The target is a bacterial HigB family toxin from a type II toxin-antitoxin system.

Target sequence: MRVISEKTLRTFWERYPTAEKPLQAWLAEVKRAQWASPAQVKTRFPNASIIRDNRLVFDIGGTRFRLVVWINYTHQAIYVKWFGTHAEYDRIDVERVEP

Starting binder: DEDLELLIAVLSDELEEEGDPDLAILIRILRRVLRHRRRHHHHHYRNNYDLYQSVYQDVFSPQHGQEAQQNPQRFMPKLPRYFQRYLRFVRQNQ

A model of the two together, with the target as the first chain:
Amino acid sequence: MRVISEKTLRTFWERYPTAEKPLQAWLAEVKRAQWASPAQVKTRFPNASIIRDNRLVFDIGGTRFRLVVWINYTHQAIYVKWFGTHAEYDRIDVERVEP
Amino acid sequence: DEDLELLIAVLSDELEEEGDPDLAILIRILRRVLRHRRRHHHHHYRNNYDLYQSVYQDVFSPQHGQEAQQNPQRFMPKLPRYFQRYLRFVRQNQ
């Protein structure tokens, strides 16, 4: 799938250096993936949370970080919405965050 | 709504590369439109022509597109070029 954008992910691990390896691993998996549904995402990432309006939340670096994305399954695109620590994630409205 | 969000995503990626100030204004207008439409669930466009016509009307509307409405000579020729970038993206990832 195409990730929008890899530059945005780089800004996240520049801000959080311990996220670099897990975000790179996540990015490598997603670039190879051809997910057609949220169920297929959860088969690969069982801890992913399915949110309404095609939003998903991934656990990055175990439980330390959260990555919020939007997925278009028809066009095989992932739009990166938000990244932060678990504590920061508890303070956001996951349905409304925008880049 | 999904097509509008993908359009915003593609144009936002382009903005990071070029730093075009008119593109930045357009993205701001489109995000305003998307926020308004989130109160109305699941708007689906039949094709890319319908999406473009909807975007054109919203970008130049008094409700959402005040910046472009006040300077249509600046934005009208650019909107088709920005939309072509979305079409190229959609075509590559079908």
């Amino acid at each position: 799938m195409r990730v929008i954008s890899e530059k945005t992910l780089r800004t996240f691990w520049e801000r959080y250096p311990t996220a670099e390896k897990p975000l790179q691993a996540w990015l490598a998996e997603v670039k190879r993936a051809q997910w057609a549904s949220p169920a297929q995402v959860k088969t690969r990432f069982p801890n992913a949370s399915i949110i309404r309006d095609n939003r998903l939340v991934f656990d990055i670096g175990g439980t330390r970080f959260r990555l919020v994305v939007w997925i278009n399954y028809t066009h095989q695109a992932i739009y990166v919405k938000w990244f932060g620590t678990h504590a920061e994630y508890d303070r956001i409205d996951v349905e409304r965050v925008e880049p | 709504d999904e097509d509008l969000e993908l359009l915003i995503a593609v144009l936002s990626d382009e903005l990071e590369e070029e730093g075009d100030p008119d593109l930045a204004i357009l993205i701001r207008i489109l995000r305003r439109v998307l926020r308004h439409r989130r109160r109305h669930h699941h708007h689906h466009y039949r094709n890319n022509y319908d999406l473009y016509q909807s975007v054109y009307q919203d970008v130049f509307s008094p409700q959402h597109g005040q910046e472009a409405q006040q300077n249509p000579q600046r934005f009208m020729p650019k909107l088709p070029r920005y939309f072509q970038r979305y079409l190229r993206f959609v075509r590559q990832n079908q």

All structures and binding outcomes here are computed predictions, not measurements.

## Candidate 1

Problem: Binder I8 grazes target Y79, binder E17 forms a salt bridge with target K7, and binder loop residue H42 has no steady contact. How does I8M+E17S+H42K alter recognition of the target?

Solution: Predicted recognition worsens, and the starting binder remains the parent. No reliable bound structure emerges. Removing the salt bridge may contribute, but the three effects cannot be separated.

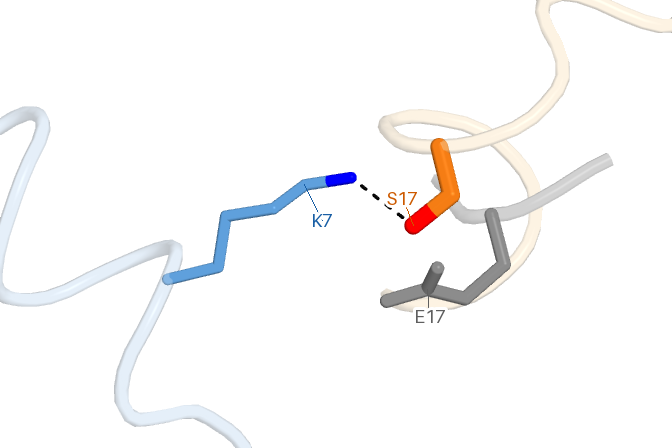
E17S near target K7, with the old side chain gray, the new one orange and target residues blue. The close-ups each come from a single predicted structure, whose polar contacts are dashed; only those that persist from model to model count as bonds in the text.

## Candidate 2

Problem: I8, in binder helix 1, only brushes target Y79. After I8T alone, does the binder attach better?

Solution: No, it is predicted to attach less well, and its placement is uncertain. Threonine is smaller, more polar and less suited to helices, any of which might matter.

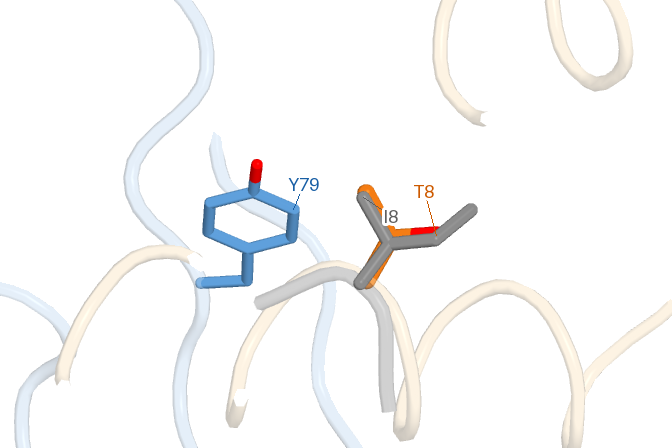
I8T beside target Y79.

## Candidate 3

Problem: Binder S12 lightly touches target Y79. In binder helix 5, V90 rests against target H75, while N93 skims target R2 and H75. What would you anticipate from S12E+V90Y+N93H?

Solution: A large decline in predicted binding, with no dependable arrangement of the complex. All three side chains grow, so crowding is plausible, though none can be singled out.

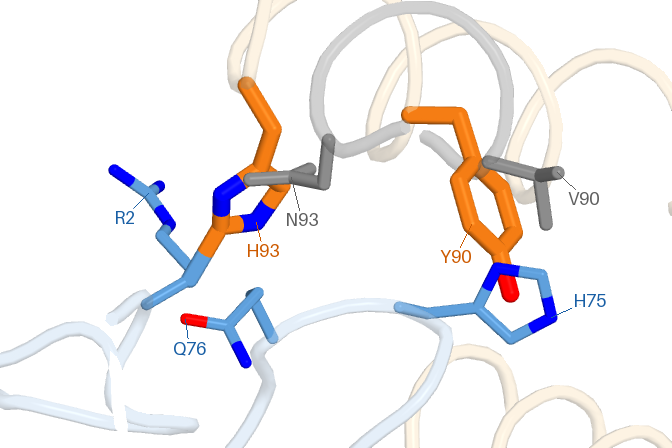
N93H and V90Y with target R2, H75 and Q76.

## Candidate 4

Problem: A9, in binder helix 1, lies against target Y79. Could A9R cost the binder some of its grip?

Solution: Yes, the predicted grip loosens greatly, and the binder finds no clear position. A long, charged arginine probably cannot fit where alanine's methyl group meets the tyrosine.

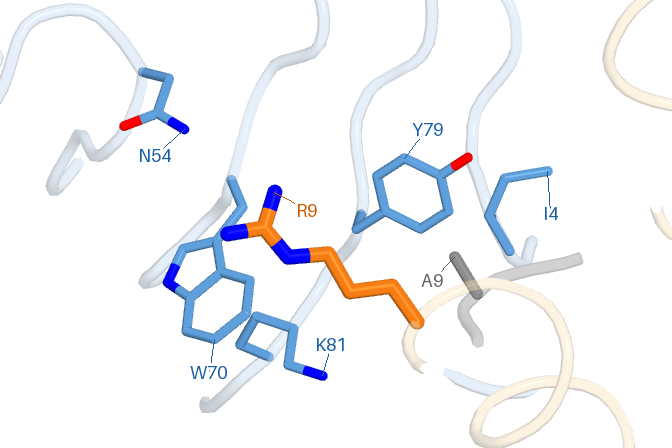
A9R among target I4, N54, W70, Y79 and K81.

## Candidate 5

Problem: E5, in binder helix 1, touches target W70 and forms a salt bridge with target K81, close to the target's acidic E98. How does E5R alter recognition?

Solution: Modelled recognition worsens, leaving no trustworthy contacts to inspect. Arginine could in principle pair with E98, but turning attraction to K81 into repulsion likely costs more.

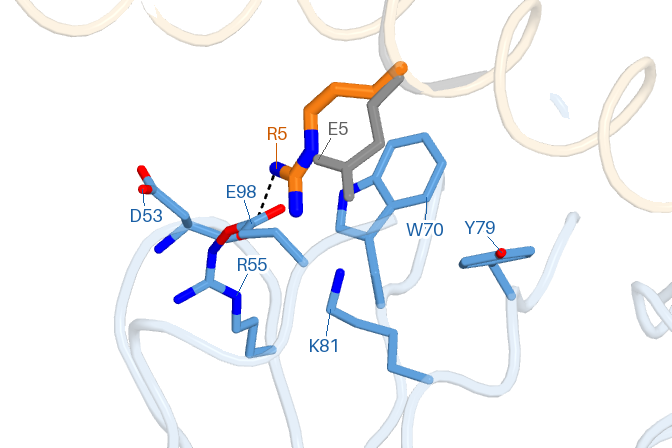
E5R with nearby target residues, including W70, K81 and E98.

## Candidate 6

Problem: D13, in binder helix 1, sits against target I4. After D13E, does the binder attach better?

Solution: Yes, it is predicted to attach far better, and this candidate becomes the parent. E13 keeps the I4 contact and gains a salt bridge with target R2. The extra methylene apparently brings the same negative charge within reach of the arginine.

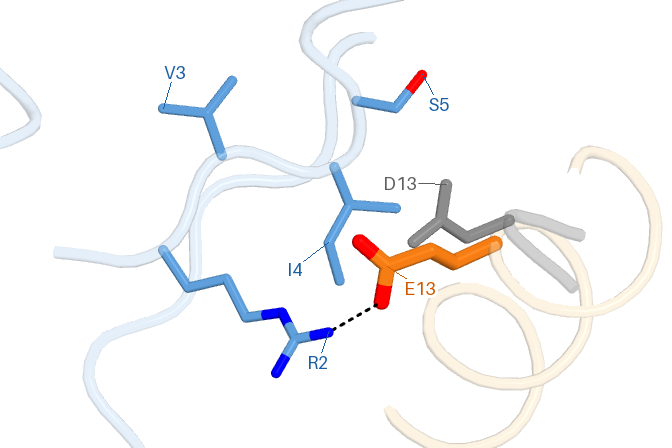
D13E with target R2, V3, I4 and S5.

## Candidate 7

Problem: P77, in binder helix 5, makes no lasting target contact. What would you anticipate from P77Q?

Solution: A steep decline in computed binding. Q77 makes no lasting contact either, while binder R38 loses its salt bridge with target E98. Proline may help shape the binder, but the contacts alone do not explain the result.

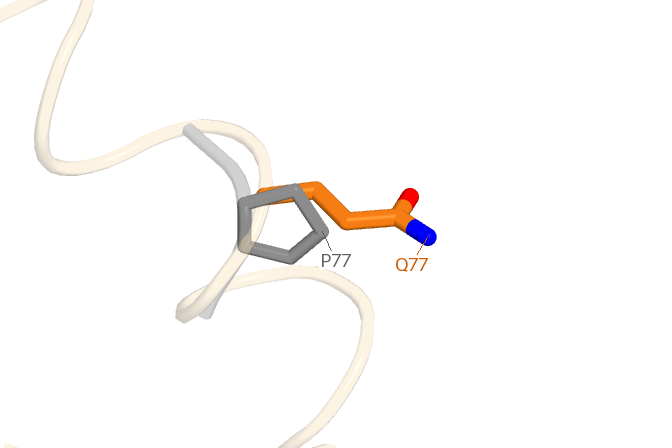
P77Q, with no target residue close enough to draw.

## Candidate 8

Problem: Binder E5 lies against target W70 and pairs with target K81. Could E5D weaken the grip?

Solution: Yes, the modelled grip loosens sharply, with no convincing bound arrangement. Charge alone seems insufficient: the shorter aspartate may be unable to lie along W70 and still reach K81.

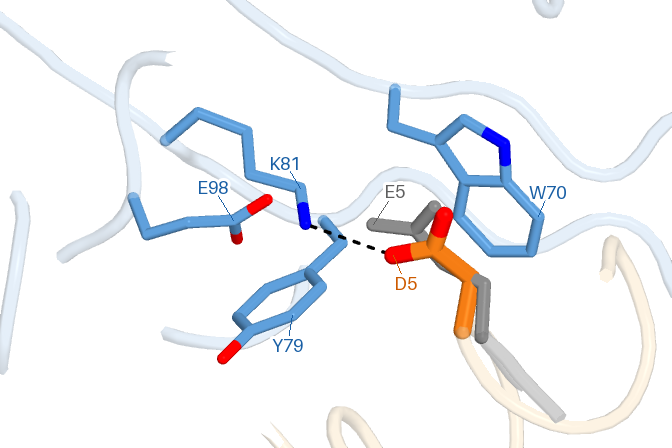
E5D with target W70, Y79, K81 and E98.

## Candidate 9

Problem: Binder I8 makes only glancing contact with target Y79. How does I8W alter recognition?

Solution: Predicted recognition worsens greatly, and the binder cannot be placed reliably. Tryptophan may be too bulky. Together with I8T, this suggests that the position suits isoleucine's particular size and nonpolar shape.

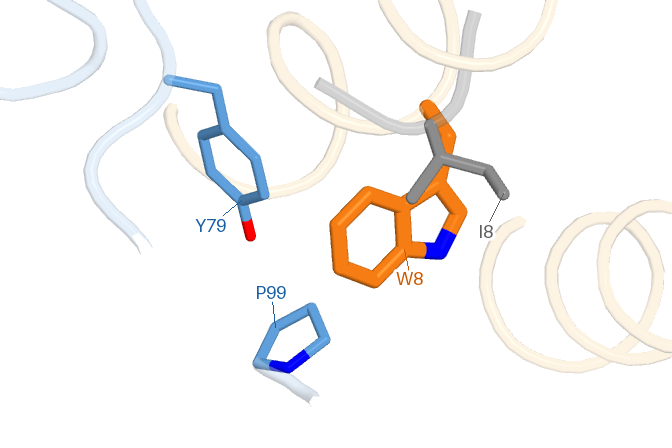
I8W near target Y79 and P99.

## Candidate 10

Problem: E2, at the start of binder helix 1, hydrogen-bonds to target N54 and touches target W70. After E2K, does the binder attach better?

Solution: No, it is expected to attach far less well, and its contacts are uncertain. Lysine cannot accept a hydrogen bond as glutamate can, and positive charge is generally unfavorable at a helix's amino end. Either could contribute.

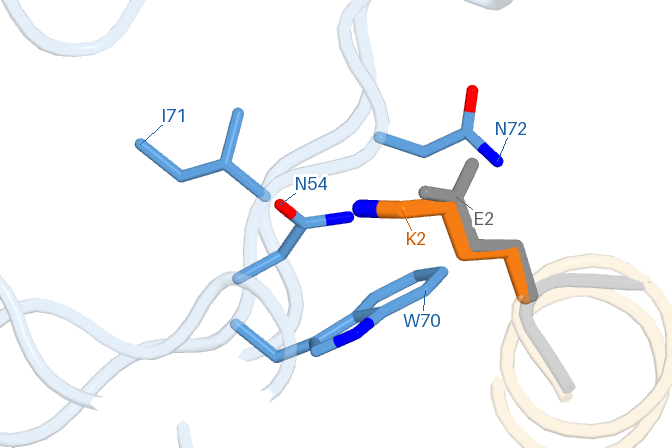
E2K laid onto the parent's pose, with target N54, W70, I71 and N72.

## Candidate 11

Problem: Binder E5 meets the ring of target W70 and the positive charge of target K81. If you tried E5Y, what would you anticipate?

Solution: A large decline in predicted binding. Y5 presses against target W70, Y79 and E98 and hydrogen-bonds to K81 and E98, while binder S12 loses its packing with Y79. The new contacts apparently cannot replace the salt bridge, and the ring may displace neighboring groups.

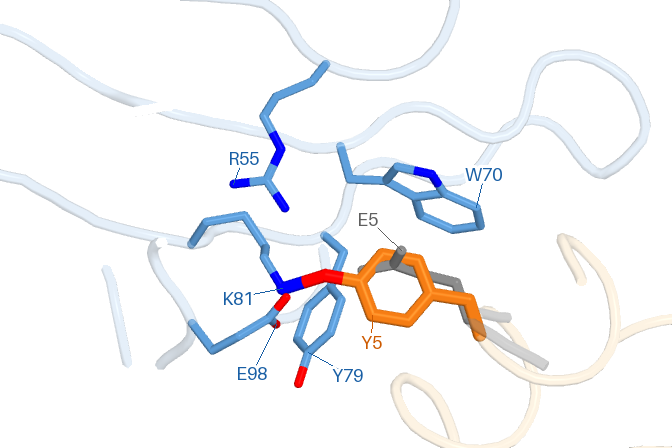
E5Y among target R55, W70, Y79, K81 and E98.

## Candidate 12

Problem: Binder E2 contacts target N54 and W70, whereas binder Y56 (helix 3) and P80 (helix 5) have no steady target partners. Could E2D+Y56S+P80Q cost some grip?

Solution: No, the predicted grip tightens, and all three substitutions enter the parent. D2 keeps the N54 hydrogen bond and W70 contact, while S56 and Q80 stay unengaged. Binder E16 now touches target K7, binder R35 approaches the like-charged target R96, and binder R38 loses its salt bridge with target E98. These mixed changes do not reveal which substitution helps.

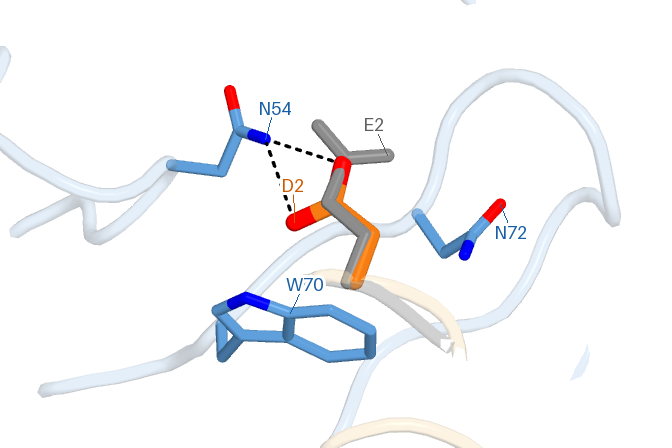
E2D with target N54, W70 and N72.

## Candidate 13

Problem: R31, in binder helix 2, hydrogen-bonds to target Y79 and touches target E98. Binder L51 (helix 3) and P72 (helix 5) lack steady target contacts. How does R31W+L51M+P72R alter recognition?

Solution: Computed recognition worsens. W31 lies against Y79 and E98 without the hydrogen bond, and M51 and R72 remain unengaged. Binder E5 gains a hydrogen bond to target W70, and binder A9 meets target I4. Losing arginine's polar interactions might outweigh these gains, but the cause is not isolated.

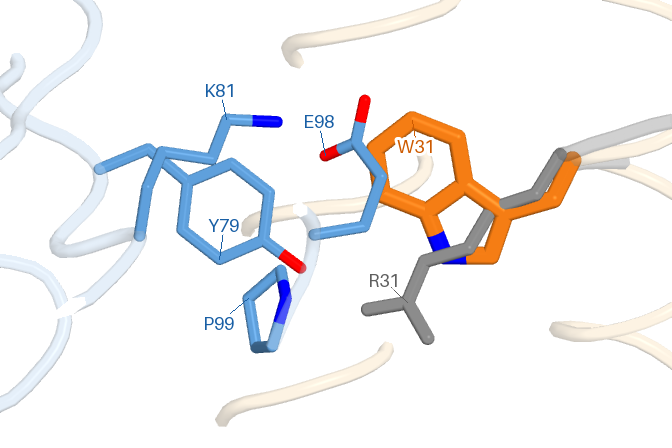
R31W with target Y79, K81, E98 and P99.

## Candidate 14

Problem: Binder L51 has no persistent contact with the target. After L51M alone, does the binder attach better?

Solution: Yes, it is predicted to attach better, and this becomes the parent. M51 has no persistent contact either, so the interface offers no explanation; packing within the binder might change. The result suggests that candidate 13's decline involves R31W, P72R or both.

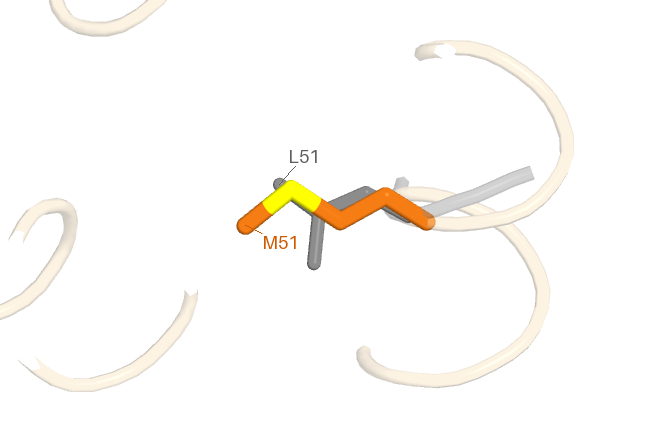
L51M, with no target residue near enough to show.

## Candidate 15

Problem: Binder E5 contacts target W70 and K81, and binder I8 rests on target Y79. Binder R31 hydrogen-bonds to Y79 and now forms a salt bridge with target E98. What would you anticipate from E5A+I8A+R31E?

Solution: A severe decline in modelled binding, with no well-defined complex. The substitutions together remove the means for both salt bridges, shrink the packing surface and may put an acid beside E98. Their individual costs are unknown.

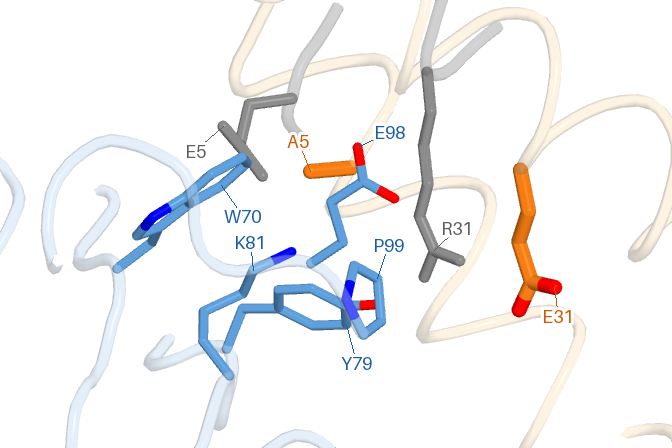
E5A and R31E with target W70, Y79, K81, E98 and P99.

## Candidate 16

Problem: Binder E13 pairs with target R2 and leans on target I4. Could E13H cost some grip?

Solution: Yes, the predicted grip loosens greatly. H13 merely grazes target I4 and S5, and the salt bridge is gone. Binder I8 and S12 lose their packing with target Y79, as does binder R31 with target E98, although binder N93 gains contact with target H75. Mostly neutral histidine probably cannot anchor helix 1 to R2 as glutamate does.

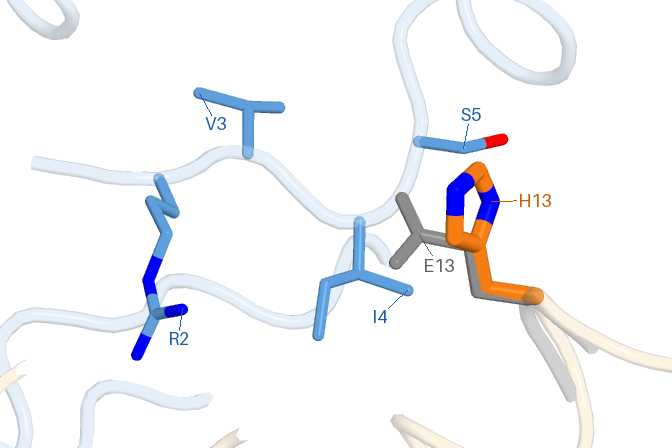
E13H with target R2, V3, I4 and S5.

## What the target favors

The best design is candidate 14, which carries E2D+D13E+L51M+Y56S+P80Q. Its interface is confidently modelled, and its predicted binding is far better than the starting binder's.

Final binder: DDDLELLIAVLSEELEEEGDPDLAILIRILRRVLRHRRRHHHHHYRNNYDMYQSVSQDVFSPQHGQEAQQNPQRFMPKLQRYFQRYLRFVRQNQ

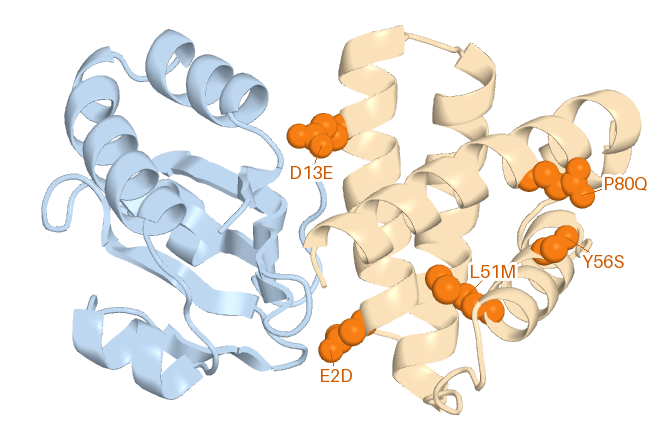
The final complex, with the target pale blue, the binder pale orange and side chains that differ from the start as orange spheres.

The predictions favor an acidic helix 1 with side chains of the appropriate reach. Glutamate suits binder position 13, facing target R2, and position 5, between target W70 and K81. Aspartate is much poorer at both. At position 2, either acid can hydrogen-bond to target N54.

Compact side chains cover the target's aromatic residues: binder L6 meets W70 and H75, while binder I8, A9 and S12 gather around Y79. Binder R31 links target Y79 and E98. Binder E16 hydrogen-bonds to target S5 and T8, binder F89 covers target R2, I4 and A77, and binder V90 touches target H75, though these last roles are not tested individually.

The predictions argue against positive charge at binder positions 2 and 5, tyrosine at 5, threonine or tryptophan at 8, arginine at 9 and histidine at 13. They also favor methionine at 51 and keeping proline at 77, even though neither steadily touches the target.